Scientist: The target is the KH domain of heterogeneous nuclear rnp K-like protein 2 from Lachancea thermotolerans: IGNLRLIVSNSQVSSIIGTQGSRIKSLIEKHGVKVVASKNFLPDSQDRVVEIQGFPGAIASCLVDI

The starting nanobody, numbered sequentially, is: DVQLVESGGGLVQAGGSLRVSCAASGRTIDDYDIGWFRQAPGKEREFVAAITSEYGIIYYADSVKGRFTISRDSAKNTVYLQMNSLKPEDTAVYYCAANISTIFFGPHEPSDYDYWGQGTQVTVSS

Folding the sequences together gives this model.
Amino acid sequence: IGNLRLIVSNSQVSSIIGTQGSRIKSLIEKHGVKVVASKNFLPDSQDRVVEIQGFPGAIASCLVDI
Amino acid sequence: DVQLVESGGGLVQAGGSLRVSCAASGRTIDDYDIGWFRQAPGKEREFVAAITSEYGIIYYADSVKGRFTISRDSAKNTVYLQMNSLKPEDTAVYYCAANISTIFFGPHEPSDYDYWGQGTQVTVSS
């Protein structure tokens, strides 16, 4: 089980989530990963930390799809 | 700190319906991801349903999809779980749980949640 942390803008987070969460649900189901995002922005920014958890191969394939 | 109190449990016949409630105090429930879990005797807590604080994304365990509906009433500071087409296998103590630091988009585990209610017993007879 690995963890990959990304810094993404809030607009990028919204794009990853998709309408009603459809895209993020699809990504999680397709690749078998857990995705979490911080509720707080990083200091003086509109950026969030997004973490992808799973087997390294699953994380890699999820990143390609993003 | 948020305090969570479940209510609405009881005895119901198979095929029936029941709504359980998770009332929050101390803080607005809108700030939290809220999850419902259940625990049958001799088993570990299992995920039932969740609703996220941001985006309002709703998740269901496969075993309850199409039968249970999670909803949030901000005015009453309460999250509901409407349970329809109940089966004896749904018999368990139902717990609500809250998480504030992160937004979870994947499989939900008890360790993902910081605050827990006391639980409400739901018993489904055949």

Colleague: All structures and outcomes here come from computation, not from measurement.

Scientist: What do the nanobody replacements Ile57Thr in CDR2 and Asn99Trp, Ser101Gln and Phe104Asp in CDR3 do?

Colleague: Predicted binding is reduced. Neither this mutant nor its parent, the starting design, has a reliable pose, so contacts cannot explain why.

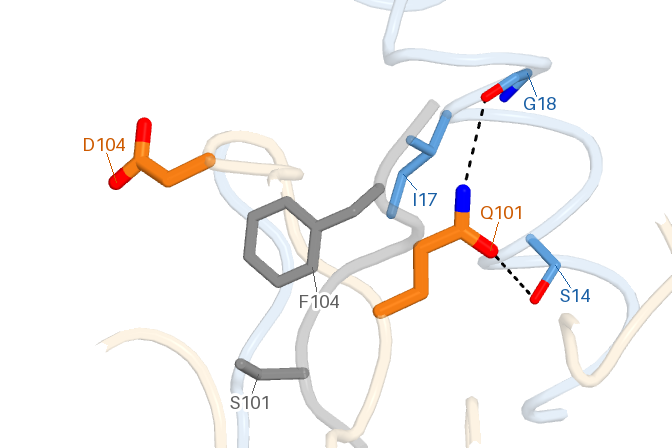
Ser101Gln and Phe104Asp, overlaid near target Ser14, Ile17 and Gly18, with old side chains gray, new ones orange and the target blue. Throughout, dashed lines are the polar contacts of just the one model drawn; some don't hold up in repeat predictions, and the text doesn't count them.

Scientist: What about Tyr55Lys in CDR2 with Asp112Gly in CDR3?

Colleague: The pair is expected to hurt. It makes the nanobody more positive, but its placement on the target remains uncertain.

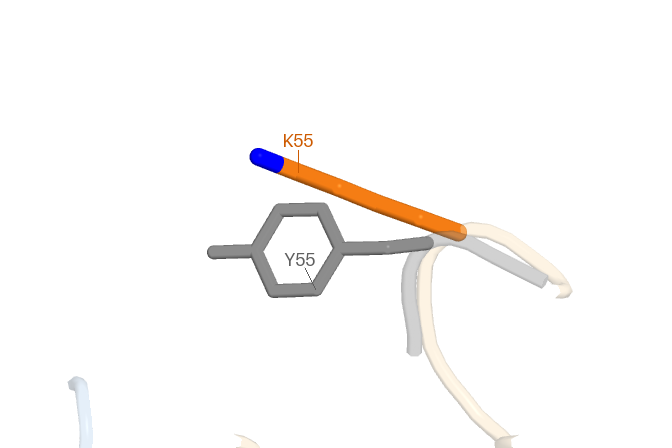
Tyr55Lys in overlay, with no target residue close enough to draw.

Scientist: And Ser53Asp in CDR2 with Ser101Arg, Phe105Leu and Asp112Glu?

Colleague: Predicted affinity is lower. Both serines become charged and an aromatic ring goes, with no dependable pose to show which matters.

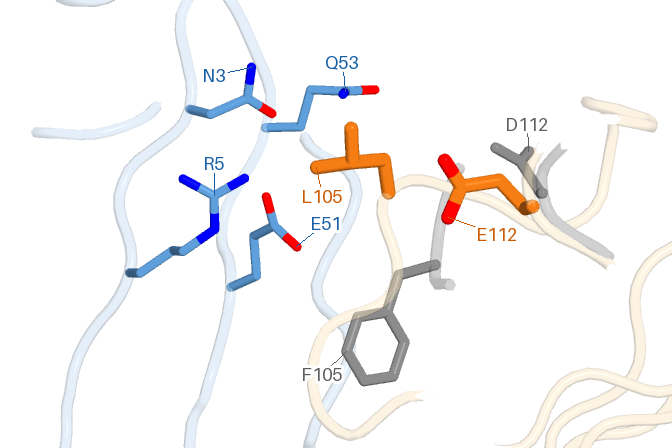
Phe105Leu and Asp112Glu, overlaid near target Asn3, Arg5, Glu51 and Gln53.

Scientist: Suppose CDR3 takes Ile103Gly and Phe105Ile?

Colleague: That mutant is predicted to bind worse. The loop loses hydrophobic bulk, though its contacts are too uncertain to interpret.

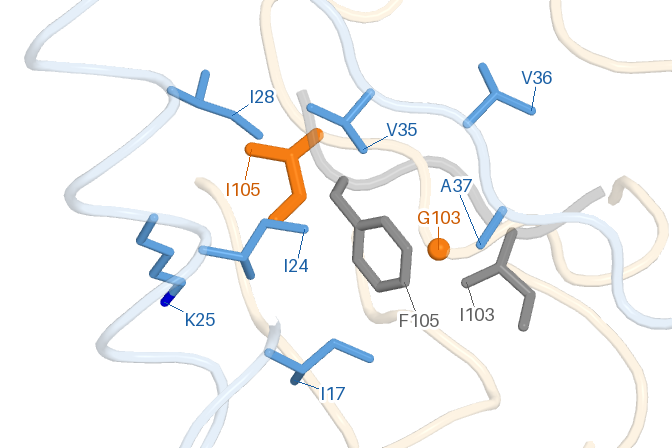
Phe105Ile and Ile103Gly near target Ile17, Ile24, Val35 and Ala37.

Scientist: How does Asp31Trp in CDR1 fare with Tyr55Glu, Ile57Tyr and Phe105Met?

Colleague: The modelled interface deteriorates. Rearranging aromatic side chains across the loops yields no settled pose.

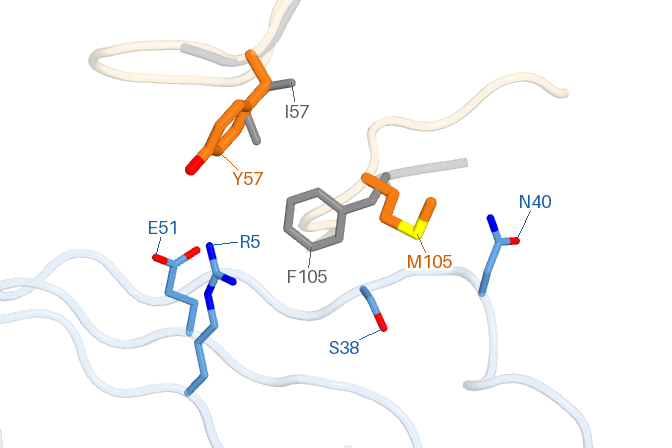
Phe105Met and Ile57Tyr, overlaid near target Arg5, Ser38, Asn40 and Glu51.

Scientist: What happens with Ser101Tyr and Ile103Leu?

Colleague: Predicted binding is essentially unchanged, and the pose stays unresolved. The starting design remains the parent.

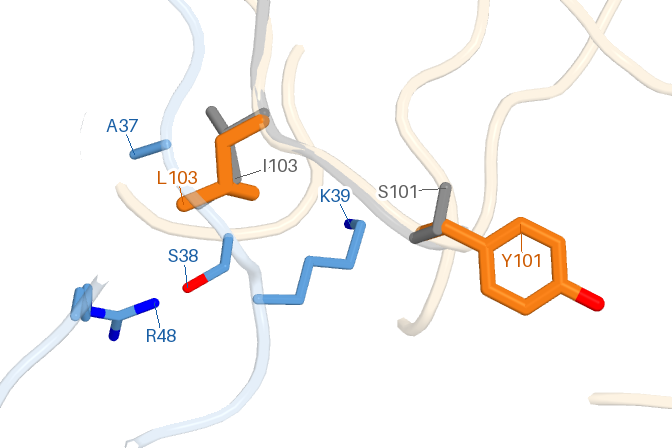
Ile103Leu and Ser101Tyr near target Ala37, Ser38, Lys39 and Arg48.

Scientist: And Tyr59Phe in CDR2 with Thr102Tyr in CDR3?

Colleague: Predicted binding is greatly improved, making this the new parent. A credible pose emerges, with Phe59 against the target's helical Lys25, whose long hydrocarbon stem can suit a ring. Tyr102 only grazes target residues Val36 through Lys39. Neither replacement can be credited alone.

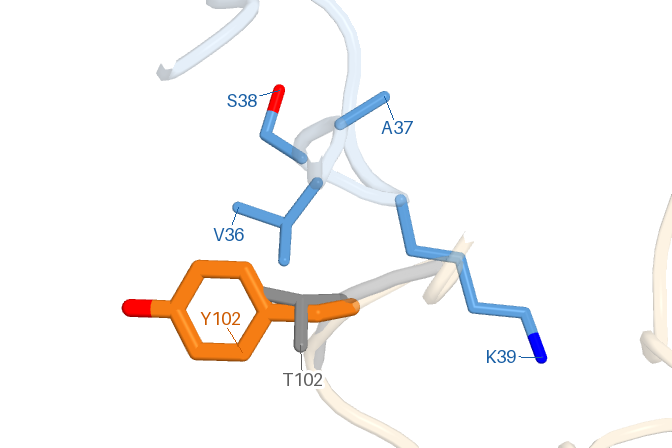
Thr102Tyr beside target Val36, Ala37, Ser38 and Lys39.

Scientist: What do Tyr55Phe, Ile100Leu, Ser101Arg and Phe104Val do to that parent?

Colleague: Predicted affinity is much higher, and all four are carried forward. Phe55 gives up tyrosine's hydrogen bonds to target Asn10 and Arg48 but still rests on the hydrophobic helix residues Val13 and Ile17. The others keep their contacts: Leu100 brushes target Lys39, Arg101 pairs backbones with it, and Val104 sits on target Val36.

Elsewhere, the nanobody's Asp33 gains packing against target Lys39 while Asp31 loses a hydrogen bond there, and Pro107 gains a backbone hydrogen bond to target Lys34. The loops may sit better overall, but no single cause stands out.

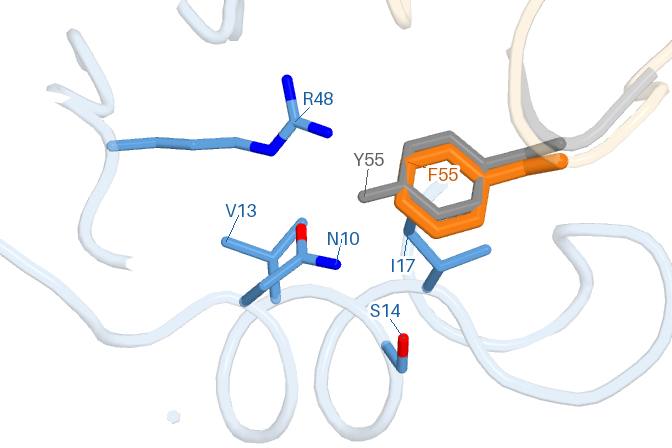
Tyr55Phe among target Asn10, Val13, Ser14, Ile17 and Arg48.

Scientist: How about Tyr32Asp in CDR1 with Tyr102Asp?

Colleague: They are expected to hurt. Like the tyrosines, Asp32 skims target Lys39 and Asp102 lies on target Val36, forming no salt bridge. Despite some new contacts, target Lys39 loses its packing with Asp33 and its hydrogen bond with Ser53, and Pro107 loses its bond to target Lys34. Simply adding acids near a lysine seems insufficient.

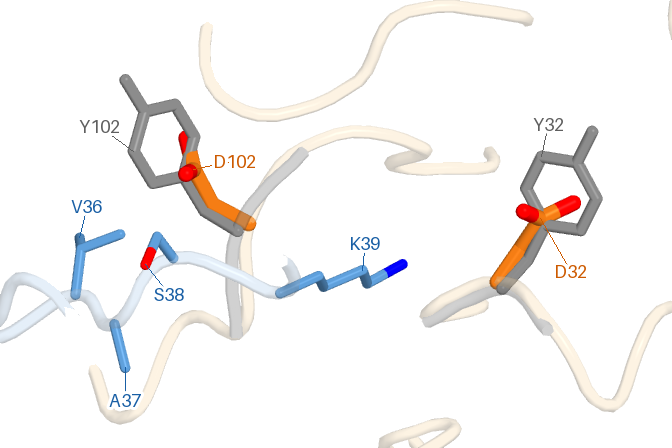
Tyr102Asp and Tyr32Asp near target Val36 through Lys39.

Scientist: What of Leu100Phe, Ile103Gly, Gly106Glu and Asp112Gly, all in CDR3?

Colleague: The modelled interface deteriorates sharply, and no trustworthy pose survives. In the parent, Ile103 and Gly106 make backbone hydrogen bonds with the target strand at Ala37 and Val35, while Asp112 forms a salt bridge with target Lys34. Removing that charge and altering the loop's flexibility could both contribute.

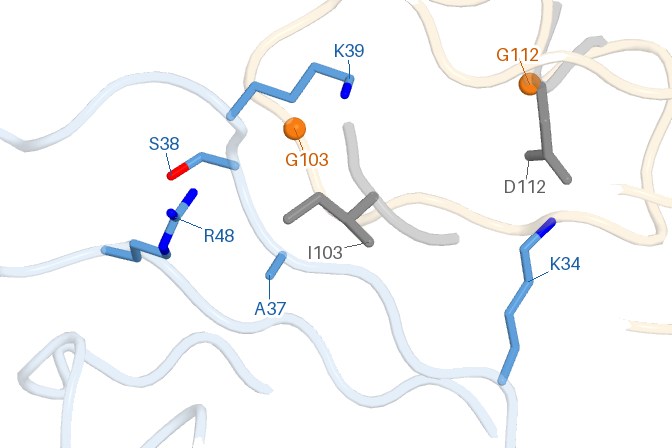
Ile103Gly and Asp112Gly, overlaid near target Lys34, Ala37 and Lys39.

Scientist: And Ser53Leu with Ile57Lys in CDR2?

Colleague: This mutant is predicted to bind far worse, with no reliable pose. Leucine lacks the hydroxyl that lets Ser53 hydrogen-bond to target Lys39. Lysine puts a charge where Ile57 nestles against target Ile17 and Gly21. Either mismatch could be responsible.

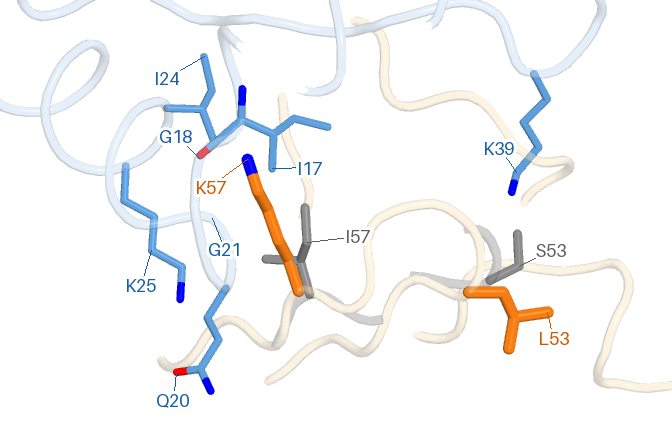
Ile57Lys and Ser53Leu, overlaid near target Ile17, Gly21, Lys25 and Lys39.

Scientist: What comes of Phe55Tyr, Ile57Val, Leu100Pro and Tyr102Thr?

Colleague: Predicted binding is reduced. Tyr55 adds a hydrogen bond to target Asn10 and packing on Ser14, but the shorter Val57 no longer reaches target Ile17. Positions 100 and 102 keep their contacts, while Phe105 slips off target Val36 and Ala37, and Asp33 loses its packing on target Lys39. The lost packing may outweigh the gains.

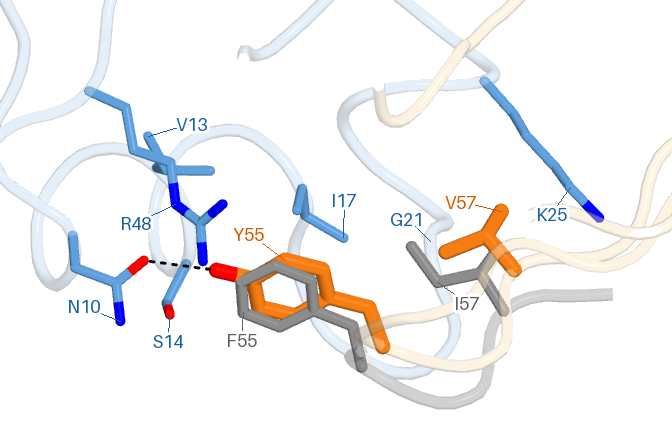
Phe55Tyr and Ile57Val near target Asn10, Val13, Ile17 and Gly21.

Scientist: How do Phe59Leu and Val104Arg fare?

Colleague: Predicted affinity is much lower. Leu59 still contacts target Lys25, and Arg104 still lies on target Val36, but its positive charge comes close to target Lys34. Gly106 and Pro107 lose their backbone hydrogen bonds to target Val35 and Lys34. Repulsion plausibly pushes CDR3 off the strand, though Leu59 may share the blame.

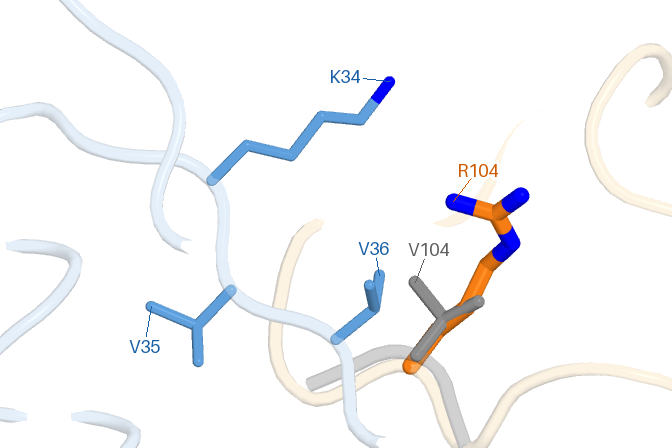
Val104Arg beside target Lys34, Val35 and Val36.

Scientist: What about Asn99Tyr with Leu100Trp?

Colleague: The pair is expected to hurt badly. Both original residues only brush target Lys39; Trp100 does no more, and Tyr99 makes no lasting contact. Other contacts shift, with Asp33 losing its packing on target Lys39 and Pro107 its bond to target Lys34. The bulky rings may distort the base of CDR3.

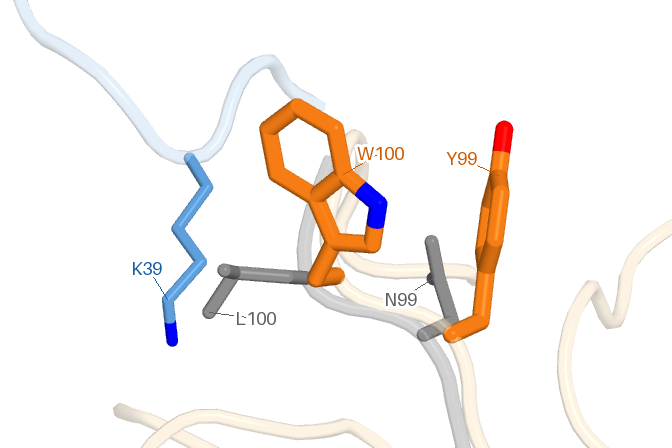
Leu100Trp and Asn99Tyr near target Lys39.

Scientist: And Phe55Tyr, Leu100Pro, Arg101Asp and Phe105Leu together?

Colleague: They give a mutant predicted to bind worse. Tyr55 gains the hydrogen bond to target Asn10, Pro100 still grazes target Lys39, and Asp101 keeps the backbone pairing there. Phe105 spans the target's helices and strand, touching Ile17, Ile24, Val35, Val36 and Ala37, whereas leucine misses the last two. Ile103 picks up packing on target Ala37, but poorer filling of this hydrophobic groove may still explain the drop.

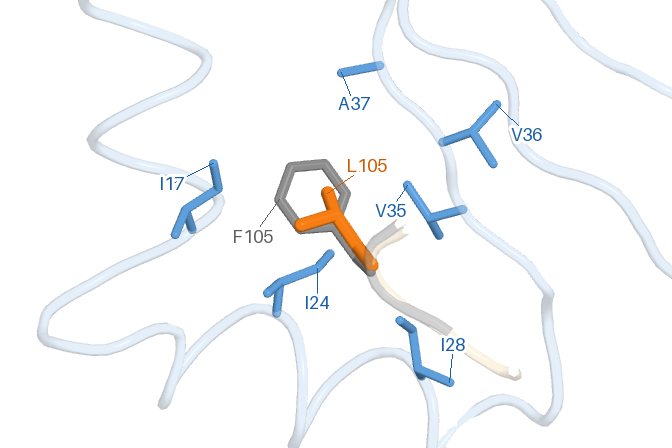
Phe105Leu among target Ile17, Ile24, Ile28, Val35, Val36 and Ala37.

Scientist: What happens with Ile57Leu and Tyr102Thr?

Colleague: The modelled interface improves, so this becomes the parent. Leu57 stays on target Ile17 and trades Gly21 for Gln20 in the target's loop, while Phe55 gains packing on target Arg48. Thr102, the starting residue, makes only glancing contact where tyrosine rested on target Val36, so that ring appears dispensable. Leucine's different branching may fit better, though its effect is not isolated.

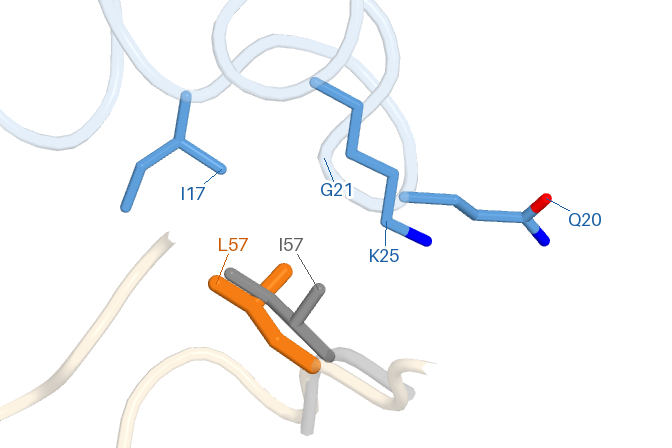
Ile57Leu near target Ile17, Gln20, Gly21 and Lys25.

Scientist: And Asn99Thr with Gly106Phe?

Colleague: Predicted binding is greatly reduced, and the pose becomes unreliable. Asn99 has only slight contact with target Lys39, but Gly106 pairs backbones with target Val35. Both mutants that replace this glycine lose their pose, suggesting a need for its small size or flexibility, although both carry other replacements.

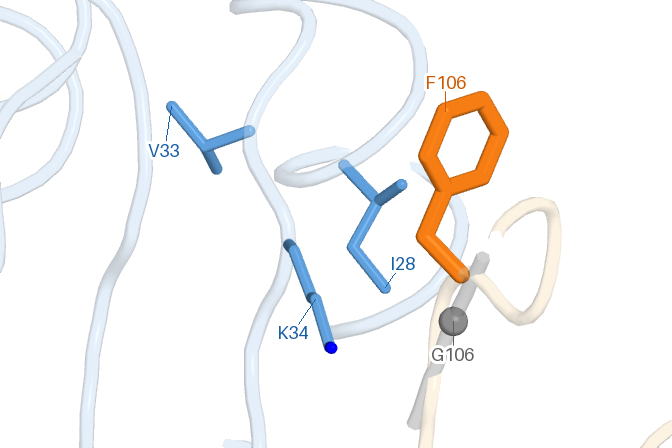
Gly106Phe near target Ile28, Val33 and Lys34.

Scientist: Which design is best overall?

Colleague: The one carrying Tyr55Phe, Ile57Leu, Tyr59Phe, Ile100Leu, Ser101Arg and Phe104Val. It has a confident modelled interface and is predicted to bind far better than the start.

Its sequence is: DVQLVESGGGLVQAGGSLRVSCAASGRTIDDYDIGWFRQAPGKEREFVAAITSEFGLIFYADSVKGRFTISRDSAKNTVYLQMNSLKPEDTAVYYCAANLRTIVFGPHEPSDYDYWGQGTQVTVSS

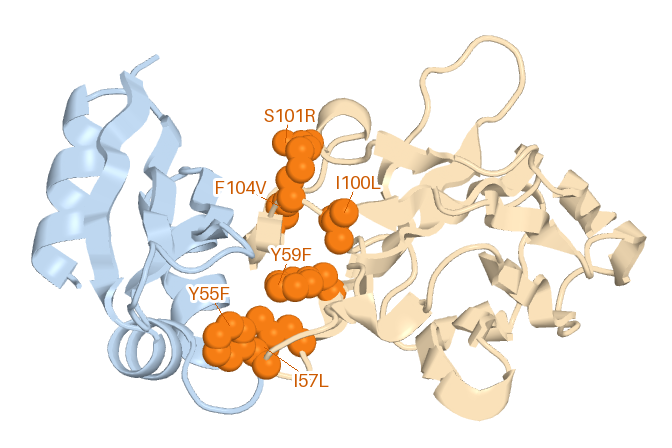
The final complex, with the target pale blue, the nanobody pale orange and side chains differing from the start as orange spheres.

Scientist: What does this target want from a binder?

Colleague: The predictions favor a CDR3 that runs along the target's strand, with the backbones of Arg101 and Ile103 bonding to target Lys39 and Ala37, and those of Phe105 and Gly106 to target Val35. That arrangement seems to suit a small hydrophobic residue at 104, an aromatic ring at 105 filling the groove beside target Ile17 and Ile24, and glycine at 106.

In CDR2, they favor hydrophobic side chains: Phe55 on target Val13 and Ile17, Leu57 on target Ile17 and Gln20, and Phe59 on target Lys25. Around these, the target's positive charges need partners: Asp33 and Ser53 for target Lys39, Glu54 for target Arg48, and Glu109 and Asp112 for target Lys34.

Since the replacements come in groups, the cautions are inferences. The predictions argue against positive charge at 57 or 104, bulky rings at 99 and 100, shrinking Phe105, replacing Gly106, and stripping the polar groups from Ser53 or Asp112.